# Nanobody substitutions against tRNA (Adenine22-N1)-methyltransferase

The target is tRNA (Adenine22-N1)-methyltransferase from Bacillota.

Target sequence: MIKLSNRLQALFEWCDGEVIADIGCDHGYISLKLAQEKGKKVYACDVAQGPLQRARTLFEKEEADICCLLMNGIVNLPDDVDQILIAGMGGQLMISILEDGKEKASHLQSMILSPHKDAPDLRKYLIDHHFRIVKERTIKEGNHFYPILYVMHGKQERSVLKDYYGYHMIEDEEYKQFVDHEYKKWKALELSVPASQFKEGEKRLKLLEQIRTKRSC

Starting nanobody, numbered sequentially along the chain: DVQLVESGGGLVQPGGSLRLSCAASGFTFGDATMGWFRQAPGKEREFIGTIFWFDGFKWYAVSEKGRFTISRDNSKNTLYLQMNSLRPEDTAVYYCARIDVDDSGEPTLYWGQGTLVTVSS

Predicted starting complex, target first:
């Protein structure tokens, strides 16, 4: 039994498609657990031979029947895939993958996305391109907070606050810690950056205060 | 002792490029929020940008318009500022900074000694 990190475990728990493609599968740990513990049909995908060979070696050792695909993004995604998982990438790279593979993305039932940076840009892109973020949570791993987005097709009303800090958030302890951490980060900058250059920080602090004030009870 | 030592400054022609380095010691570099500031003669200190320890997030002053890039190498305890398309108004002393929060939650700022950049033909 492969033990997943907190972030990988949360991603695994949210994968509910019938045929799942693990984009940028790295070592293949989530792909393995999806096939063995949830009985899913899984494609383990990577652009590089090295990571994919490590995944292939793992699947052979564990006697798992998982198809490995050497492919760039999702342009050549198999037609039977109904859910993709993309994690371990920045939000701008995810945008590029979705834009390049727009035709394939249009046929998916859902996507699970966990960017390690540029999450606001990714949220804006999704809403501008006829996706809706059905639910979102934050996972703390070490000193970092990672969003996890469950995404489907549909329309969603844009919000500046939610573009920055999440749509349909599961407001658990990890999300509260994330909001408090972001607030302290911008507060530390407030006295360090000249006021004439701190308009972005003022905007961020006001948004974070709105979230934090709702928790005063 | 927190020490920040900037280097890489000098004379450069308009349109040129320059890369500044900041060697850091006396603290856990990988856990620090680091930034760059500059001060031209007779002017107030100006914020250039910061790189956050938490997620490596970068934030730049709007006036930079993508000409400057902050990066860090935690294995070398070094902060970098890549400056492209330099203009005479970029002439200033450039300061590396560690941005911190003390035990009472108050922001503190540790500066290096600075490195002079002169943009002139």

All structures and binding outcomes here come from building and evaluating computer models, not from measurement.

## 1. Phe52 to Ile, Phe54 to Tyr, Asp55 to Tyr

Three substitutions in the binder's CDR2 loop, Phe52 to Ile, Phe54 to Tyr and Asp55 to Tyr, are together predicted to be deleterious. Neither this mutant nor the starting design is placed reliably on the target, so contacts cannot explain the difference. The starting design remains the running best.

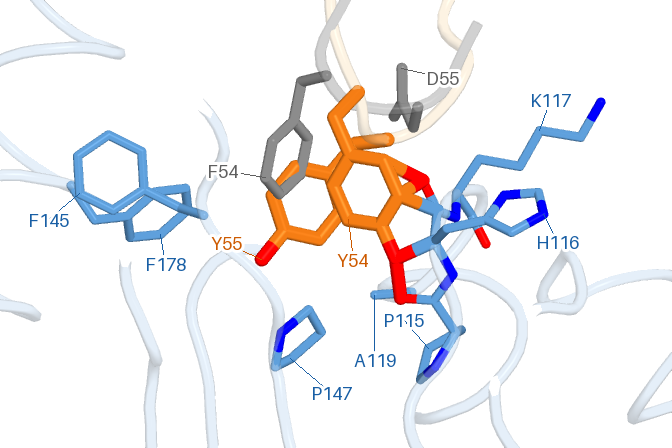
Binder Phe54 to Tyr and Asp55 to Tyr are overlaid near target His116, Phe145 and Phe178, with old side chains gray, new ones orange and target residues blue. The close-ups each come from a single predicted structure, whose polar contacts are dashed; the discussion ignores those that don't recur across predictions.

## 2. Phe52 to Pro

Changing binder Phe52 to Pro gives a poorer predicted binder. Proline removes an aromatic ring and restricts the backbone, either of which might matter, but the binding mode is too uncertain to tell.

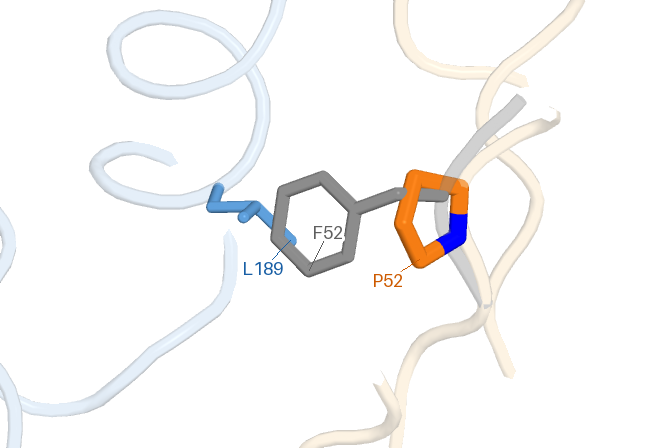
Binder Phe52 to Pro is overlaid beside target Leu189.

## 3. Phe52 to Gln, Asp55 to Phe, Phe57 to Leu

With Phe52 to Gln, Asp55 to Phe and Phe57 to Leu, the binder ranks lower. CDR2 loses two rings and trades a negative charge for a new ring. Without a dependable pose, the loss cannot be traced to any one change.

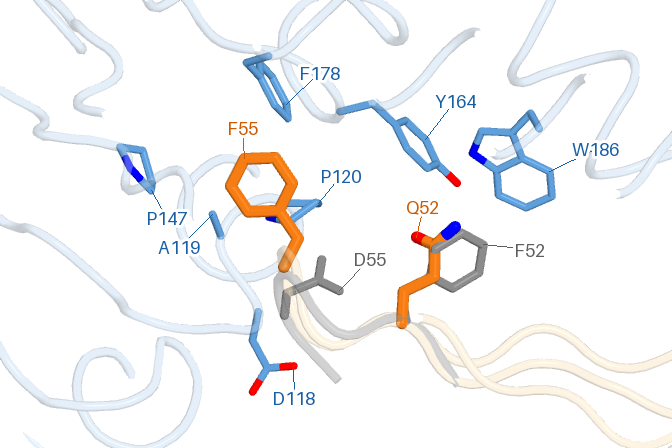
Binder Asp55 to Phe and Phe52 to Gln appear with target Asp118, Tyr164, Phe178 and Trp186.

## 4. Trp59 to Ile

The CDR2 substitution Trp59 to Ile is predicted to be roughly neutral and is not kept. Neither version has a well-defined pose, so this says little about what the large indole ring could offer in a settled interface.

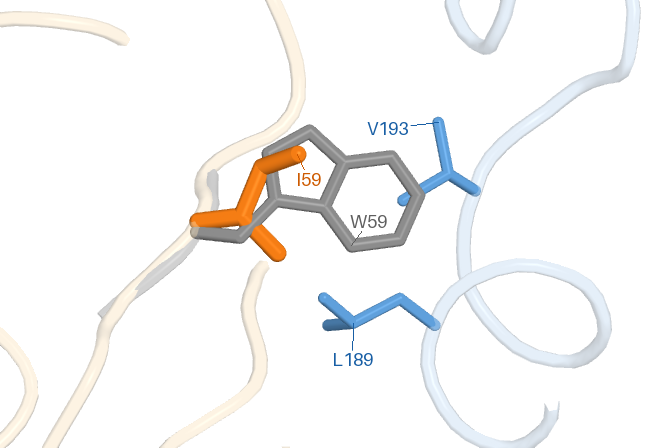
Binder Trp59 to Ile is overlaid near target Leu189 and Val193.

## 5. Thr50 to Asp, Phe52 to Ile, Pro107 to Ser

Combining Thr50 to Asp and Phe52 to Ile in CDR2 with Pro107 to Ser in CDR3 is disfavored by the calculation. The binder gains a charge and loses an aromatic ring and a backbone restraint, but its placement stays uncertain and the cause unresolved.

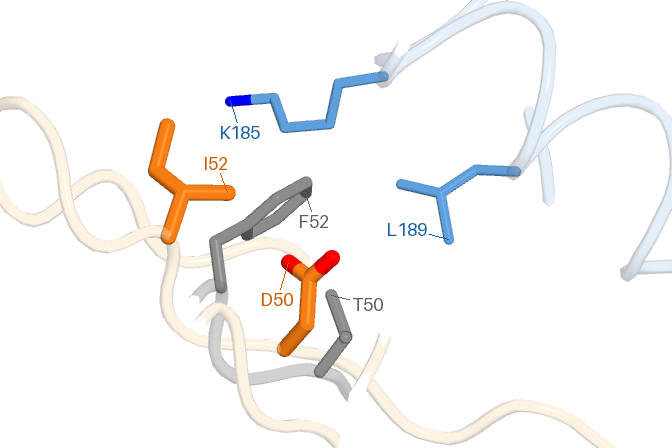
Binder Phe52 to Ile and Thr50 to Asp appear with target Lys185 and Leu189.

## 6. Phe52 to Leu

On its own, binder Phe52 to Leu ranks below the starting design. No trustworthy contacts are available, but since leucine is also nonpolar, hydrophobicity alone seems insufficient here.

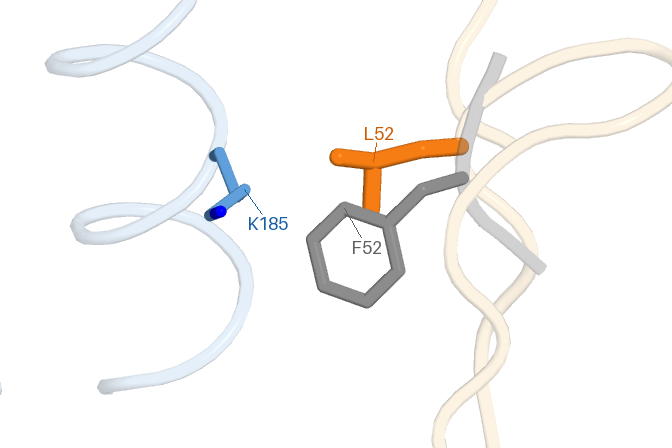
Binder Phe52 to Leu is overlaid beside target Lys185.

## 7. Phe52 to Ile

Binder Phe52 to Ile, now without accompanying substitutions, is predicted to be deleterious. The pose is again unresolved. With proline, leucine and isoleucine each ranking below phenylalanine, a reasonable inference is that this position prefers a flat aromatic ring.

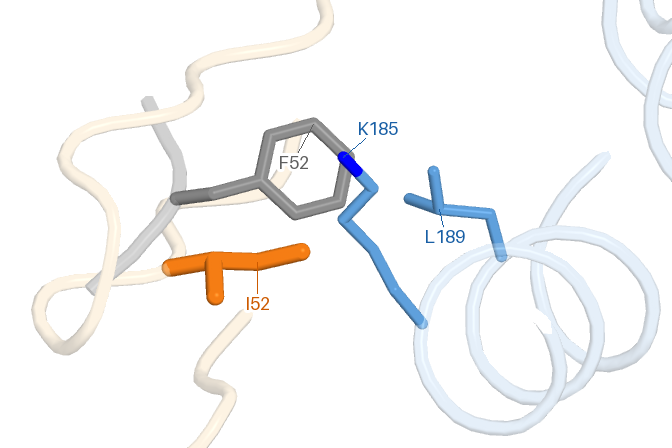
Binder Phe52 to Ile is shown with target Lys185 and Leu189.

## 8. Phe52 to Tyr

Changing binder Phe52 to Tyr improves the modelled interface, and this mutant becomes the running best. The nanobody now takes a well-defined position. Its Tyr52 forms hydrogen bonds with target His181, including that residue's backbone, and lies against target Lys184 and Lys185.

Tyrosine keeps the ring, which can rest on the hydrocarbon stems of lysines, and adds a hydroxyl. That directional polar group plausibly anchors CDR2 on the target helix.

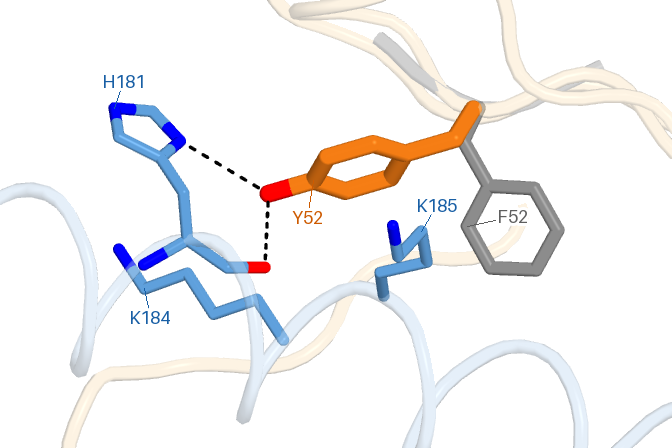
Binder Phe52 to Tyr is overlaid near target His181, Lys184 and Lys185.

## 9. Tyr52 to Phe, Phe57 to Glu, Pro107 to Ala

Together, binder Tyr52 to Phe, Phe57 to Glu and Pro107 to Ala give a better predicted binder, and all three pass into the running best.

Phe52 gives up the hydrogen bonds to target His181 and sits against target Lys185 and Leu189, while binder Trp53 also loses touch with His181. At binder position 57, a ring that leaned on Lys185 becomes a carboxylate that forms a salt bridge with it. Binder Ala107 meets target Leu191, as proline did. The new charge pair is a plausible source of the gain, but this mutant does not isolate it.

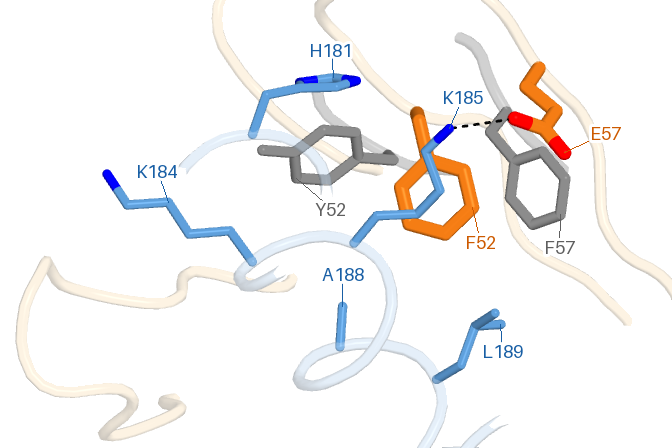
Binder Tyr52 to Phe and Phe57 to Glu appear with target His181, Lys184, Lys185 and Leu189.

## 10. Phe54 to Asn

Binder Phe54 to Asn leaves the ranking about level, so the running best keeps phenylalanine. That CDR2 residue nestles among target Lys140, Asn143, Phe145 and His181, with a backbone hydrogen bond to Asn143. Asparagine instead makes one to target His144, and the nanobody shifts.

Binder Asp103 loses its backbone hydrogen bond to target Arg212, while binder Phe47 gains one to target Gln197. Such exchanges may offset each other, so a well-surrounded side chain is not necessarily indispensable.

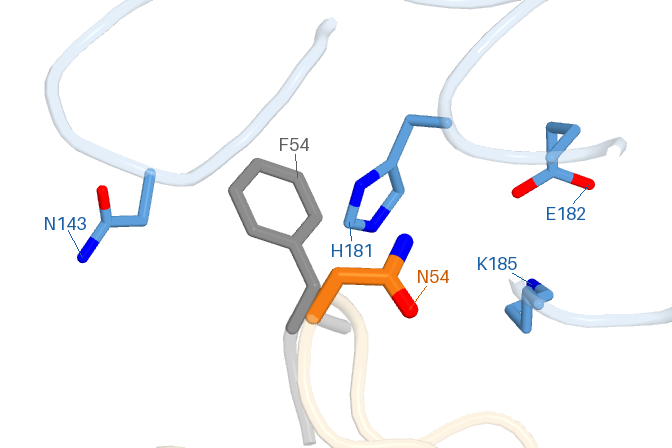
Binder Phe54 to Asn is overlaid near target Asn143, His181, Glu182 and Lys185.

## 11. Asp55 to His, Val101 to Glu, Ser104 to Phe

With Asp55 to His in CDR2, plus Val101 to Glu and Ser104 to Phe in CDR3, the modelled interface deteriorates. Binder Asp55's salt bridge to target Lys185 disappears, and the histidine meets target His116 in a shifted pose.

Binder Val101 fits against target Lys184, Lys187 and Ala188, whereas glutamate only grazes Lys184, a reminder that nearby lysines do not guarantee a salt bridge. Binder Ser104 brushes target Tyr183, but phenylalanine finds no lasting partner. Lost charge pairing and lost nonpolar contact may both contribute.

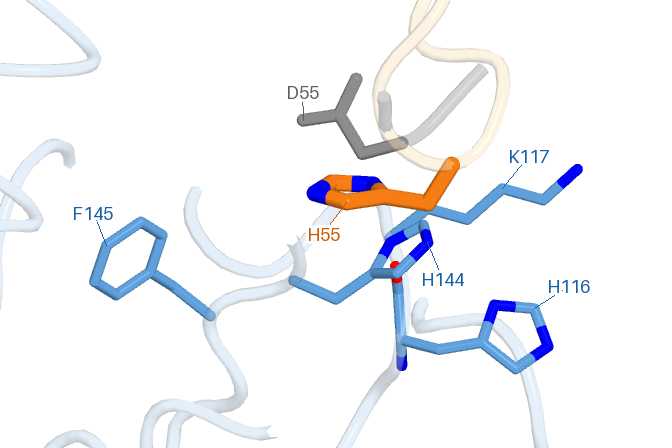
Binder Asp55 to His is overlaid near target His116, Lys117, His144 and Phe145.

## 12. Glu57 to Arg, Asp103 to Phe, Gly105 to Tyr

The mutant carrying binder Glu57 to Arg, Asp103 to Phe and Gly105 to Tyr ranks far lower. It can no longer be placed reliably.

In the running best, Glu57 and Asp103 form salt bridges with target Lys185 and Lys184, respectively, and Gly105 skims target Tyr183 and Lys187. Removing both acids and adding a positive charge probably suits this lysine-rich surface poorly. The new rings might also crowd it, though these effects cannot be separated.

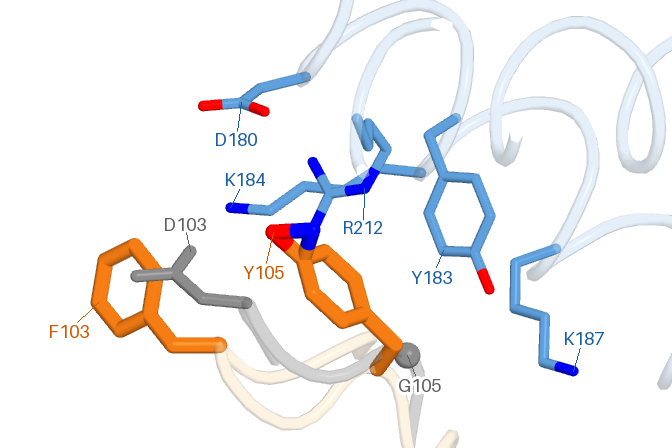
Binder Gly105 to Tyr and Asp103 to Phe appear with target Tyr183, Lys184, Lys187 and Arg212.

## 13. Thr50 to Pro

Binder Thr50 to Pro is strongly disfavored by the calculation. Threonine has no persistent partner on the target, while proline reaches target Leu189. However, the nanobody moves: its framework residues Phe37 and Phe47 leave target Ser192, and its Phe54 leaves target Lys140. Proline, which lacks a backbone NH, may distort the base of CDR2.

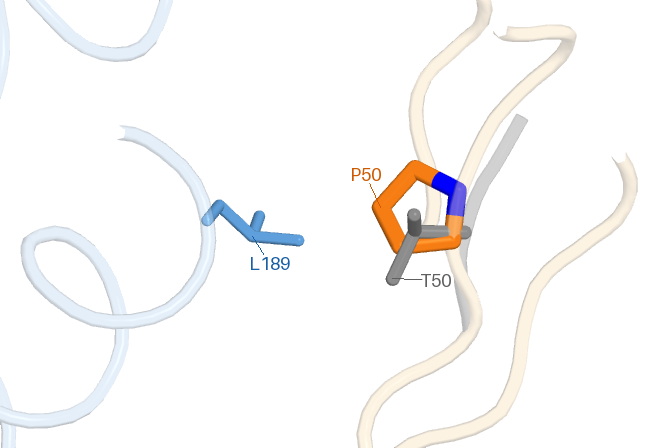
Binder Thr50 to Pro is overlaid beside target Leu189.

## 14. Trp59 to Phe

Changing binder Trp59 to Phe yields a much poorer predicted binder. Tryptophan rests on target Leu189 and Val193. Phenylalanine touches target Trp186, Leu189, Phe198 and Glu200, but in a displaced pose that again sacrifices contacts with target Ser192 and Lys140.

The larger indole may help hold this particular arrangement. Isoleucine was perhaps tolerated in mutant 4 because that background had no settled pose to lose.

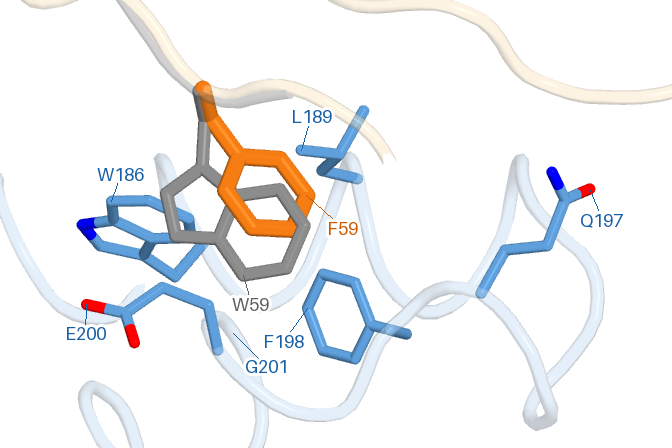
Binder Trp59 to Phe is overlaid near target Trp186, Leu189, Phe198 and Glu200.

## 15. Phe52 to Tyr

Applied to mutant 9, still the running best, Phe52 to Tyr is predicted to be highly beneficial and is kept. Where phenylalanine lay against target Lys185 and Leu189, tyrosine contacts target His181, Lys184 and Lys185 and hydrogen bonds to His181. Binder Trp53 returns to His181, and binder Phe47 reaches Leu189.

The gain comes despite binder Glu57 now lying near the similarly charged target Glu182. Adding this hydroxyl helps in two backgrounds, which supports its role as an anchor. It also suggests that mutant 9 improved through Glu57, Ala107 or both, in spite of losing tyrosine.

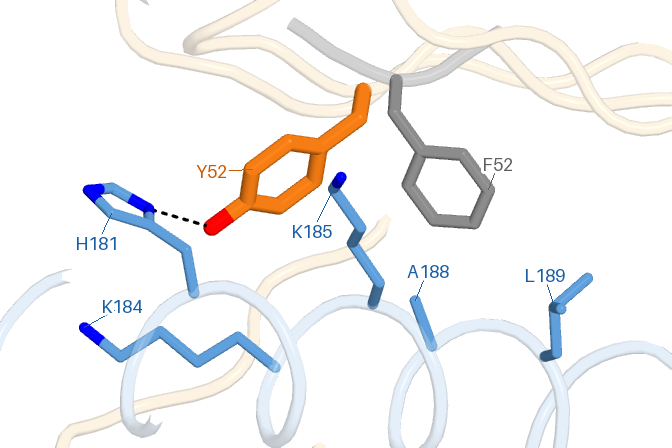
Binder Phe52 to Tyr is shown with target His181, Lys184, Lys185 and Leu189.

## What this target wants from a binder

Mutant 15 is the best design overall and ranks far above the start, from which it differs by Phe52 to Tyr, Phe57 to Glu and Pro107 to Ala.

Final sequence: DVQLVESGGGLVQPGGSLRLSCAASGFTFGDATMGWFRQAPGKEREFIGTIYWFDGEKWYAVSEKGRFTISRDNSKNTLYLQMNSLRPEDTAVYYCARIDVDDSGEATLYWGQGTLVTVSS

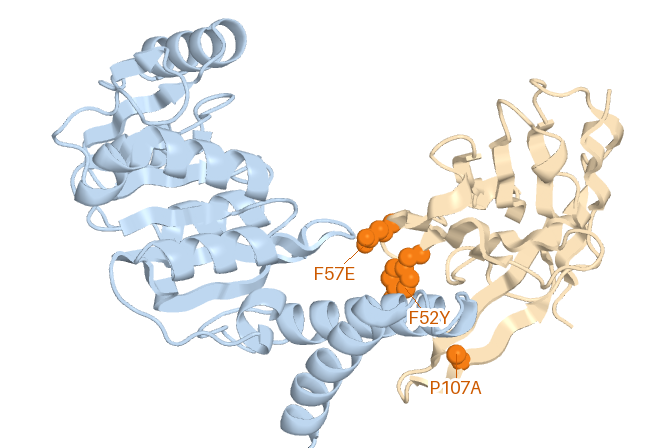
The whole final complex shows the target in pale blue and the binder in pale orange, with side chains that differ from the start as orange spheres.

The predictions favor a binder that covers the target's helical surface from His181 to Ser192. The clearest preference is for tyrosine at binder position 52, combining a ring against the lysine stems with a hydrogen bond to target His181. Acidic side chains at binder positions 55, 57 and 103 appear to suit target Lys185 and Lys184, although that evidence comes only from combined substitutions.

Nonpolar contacts surround these polar ones. Tryptophan is favored over phenylalanine at binder position 59, beside target Lys185 and Leu189. In the model, binder Ile99 and Val101 cover target Ala188, binder Ala107 and Leu109 meet target Leu191, and framework Phe37 and Phe47 rest on target Ser192, though none of these is tested alone. Binder position 54 accepts either phenylalanine or asparagine.

The calculations disfavor proline at binder positions 50 and 52, aliphatic replacements at 52, and combinations that strip away the acids facing the target's lysines. They also disfavor gaining a local contact at position 50 or 59 when the rest of the nanobody moves off its partners.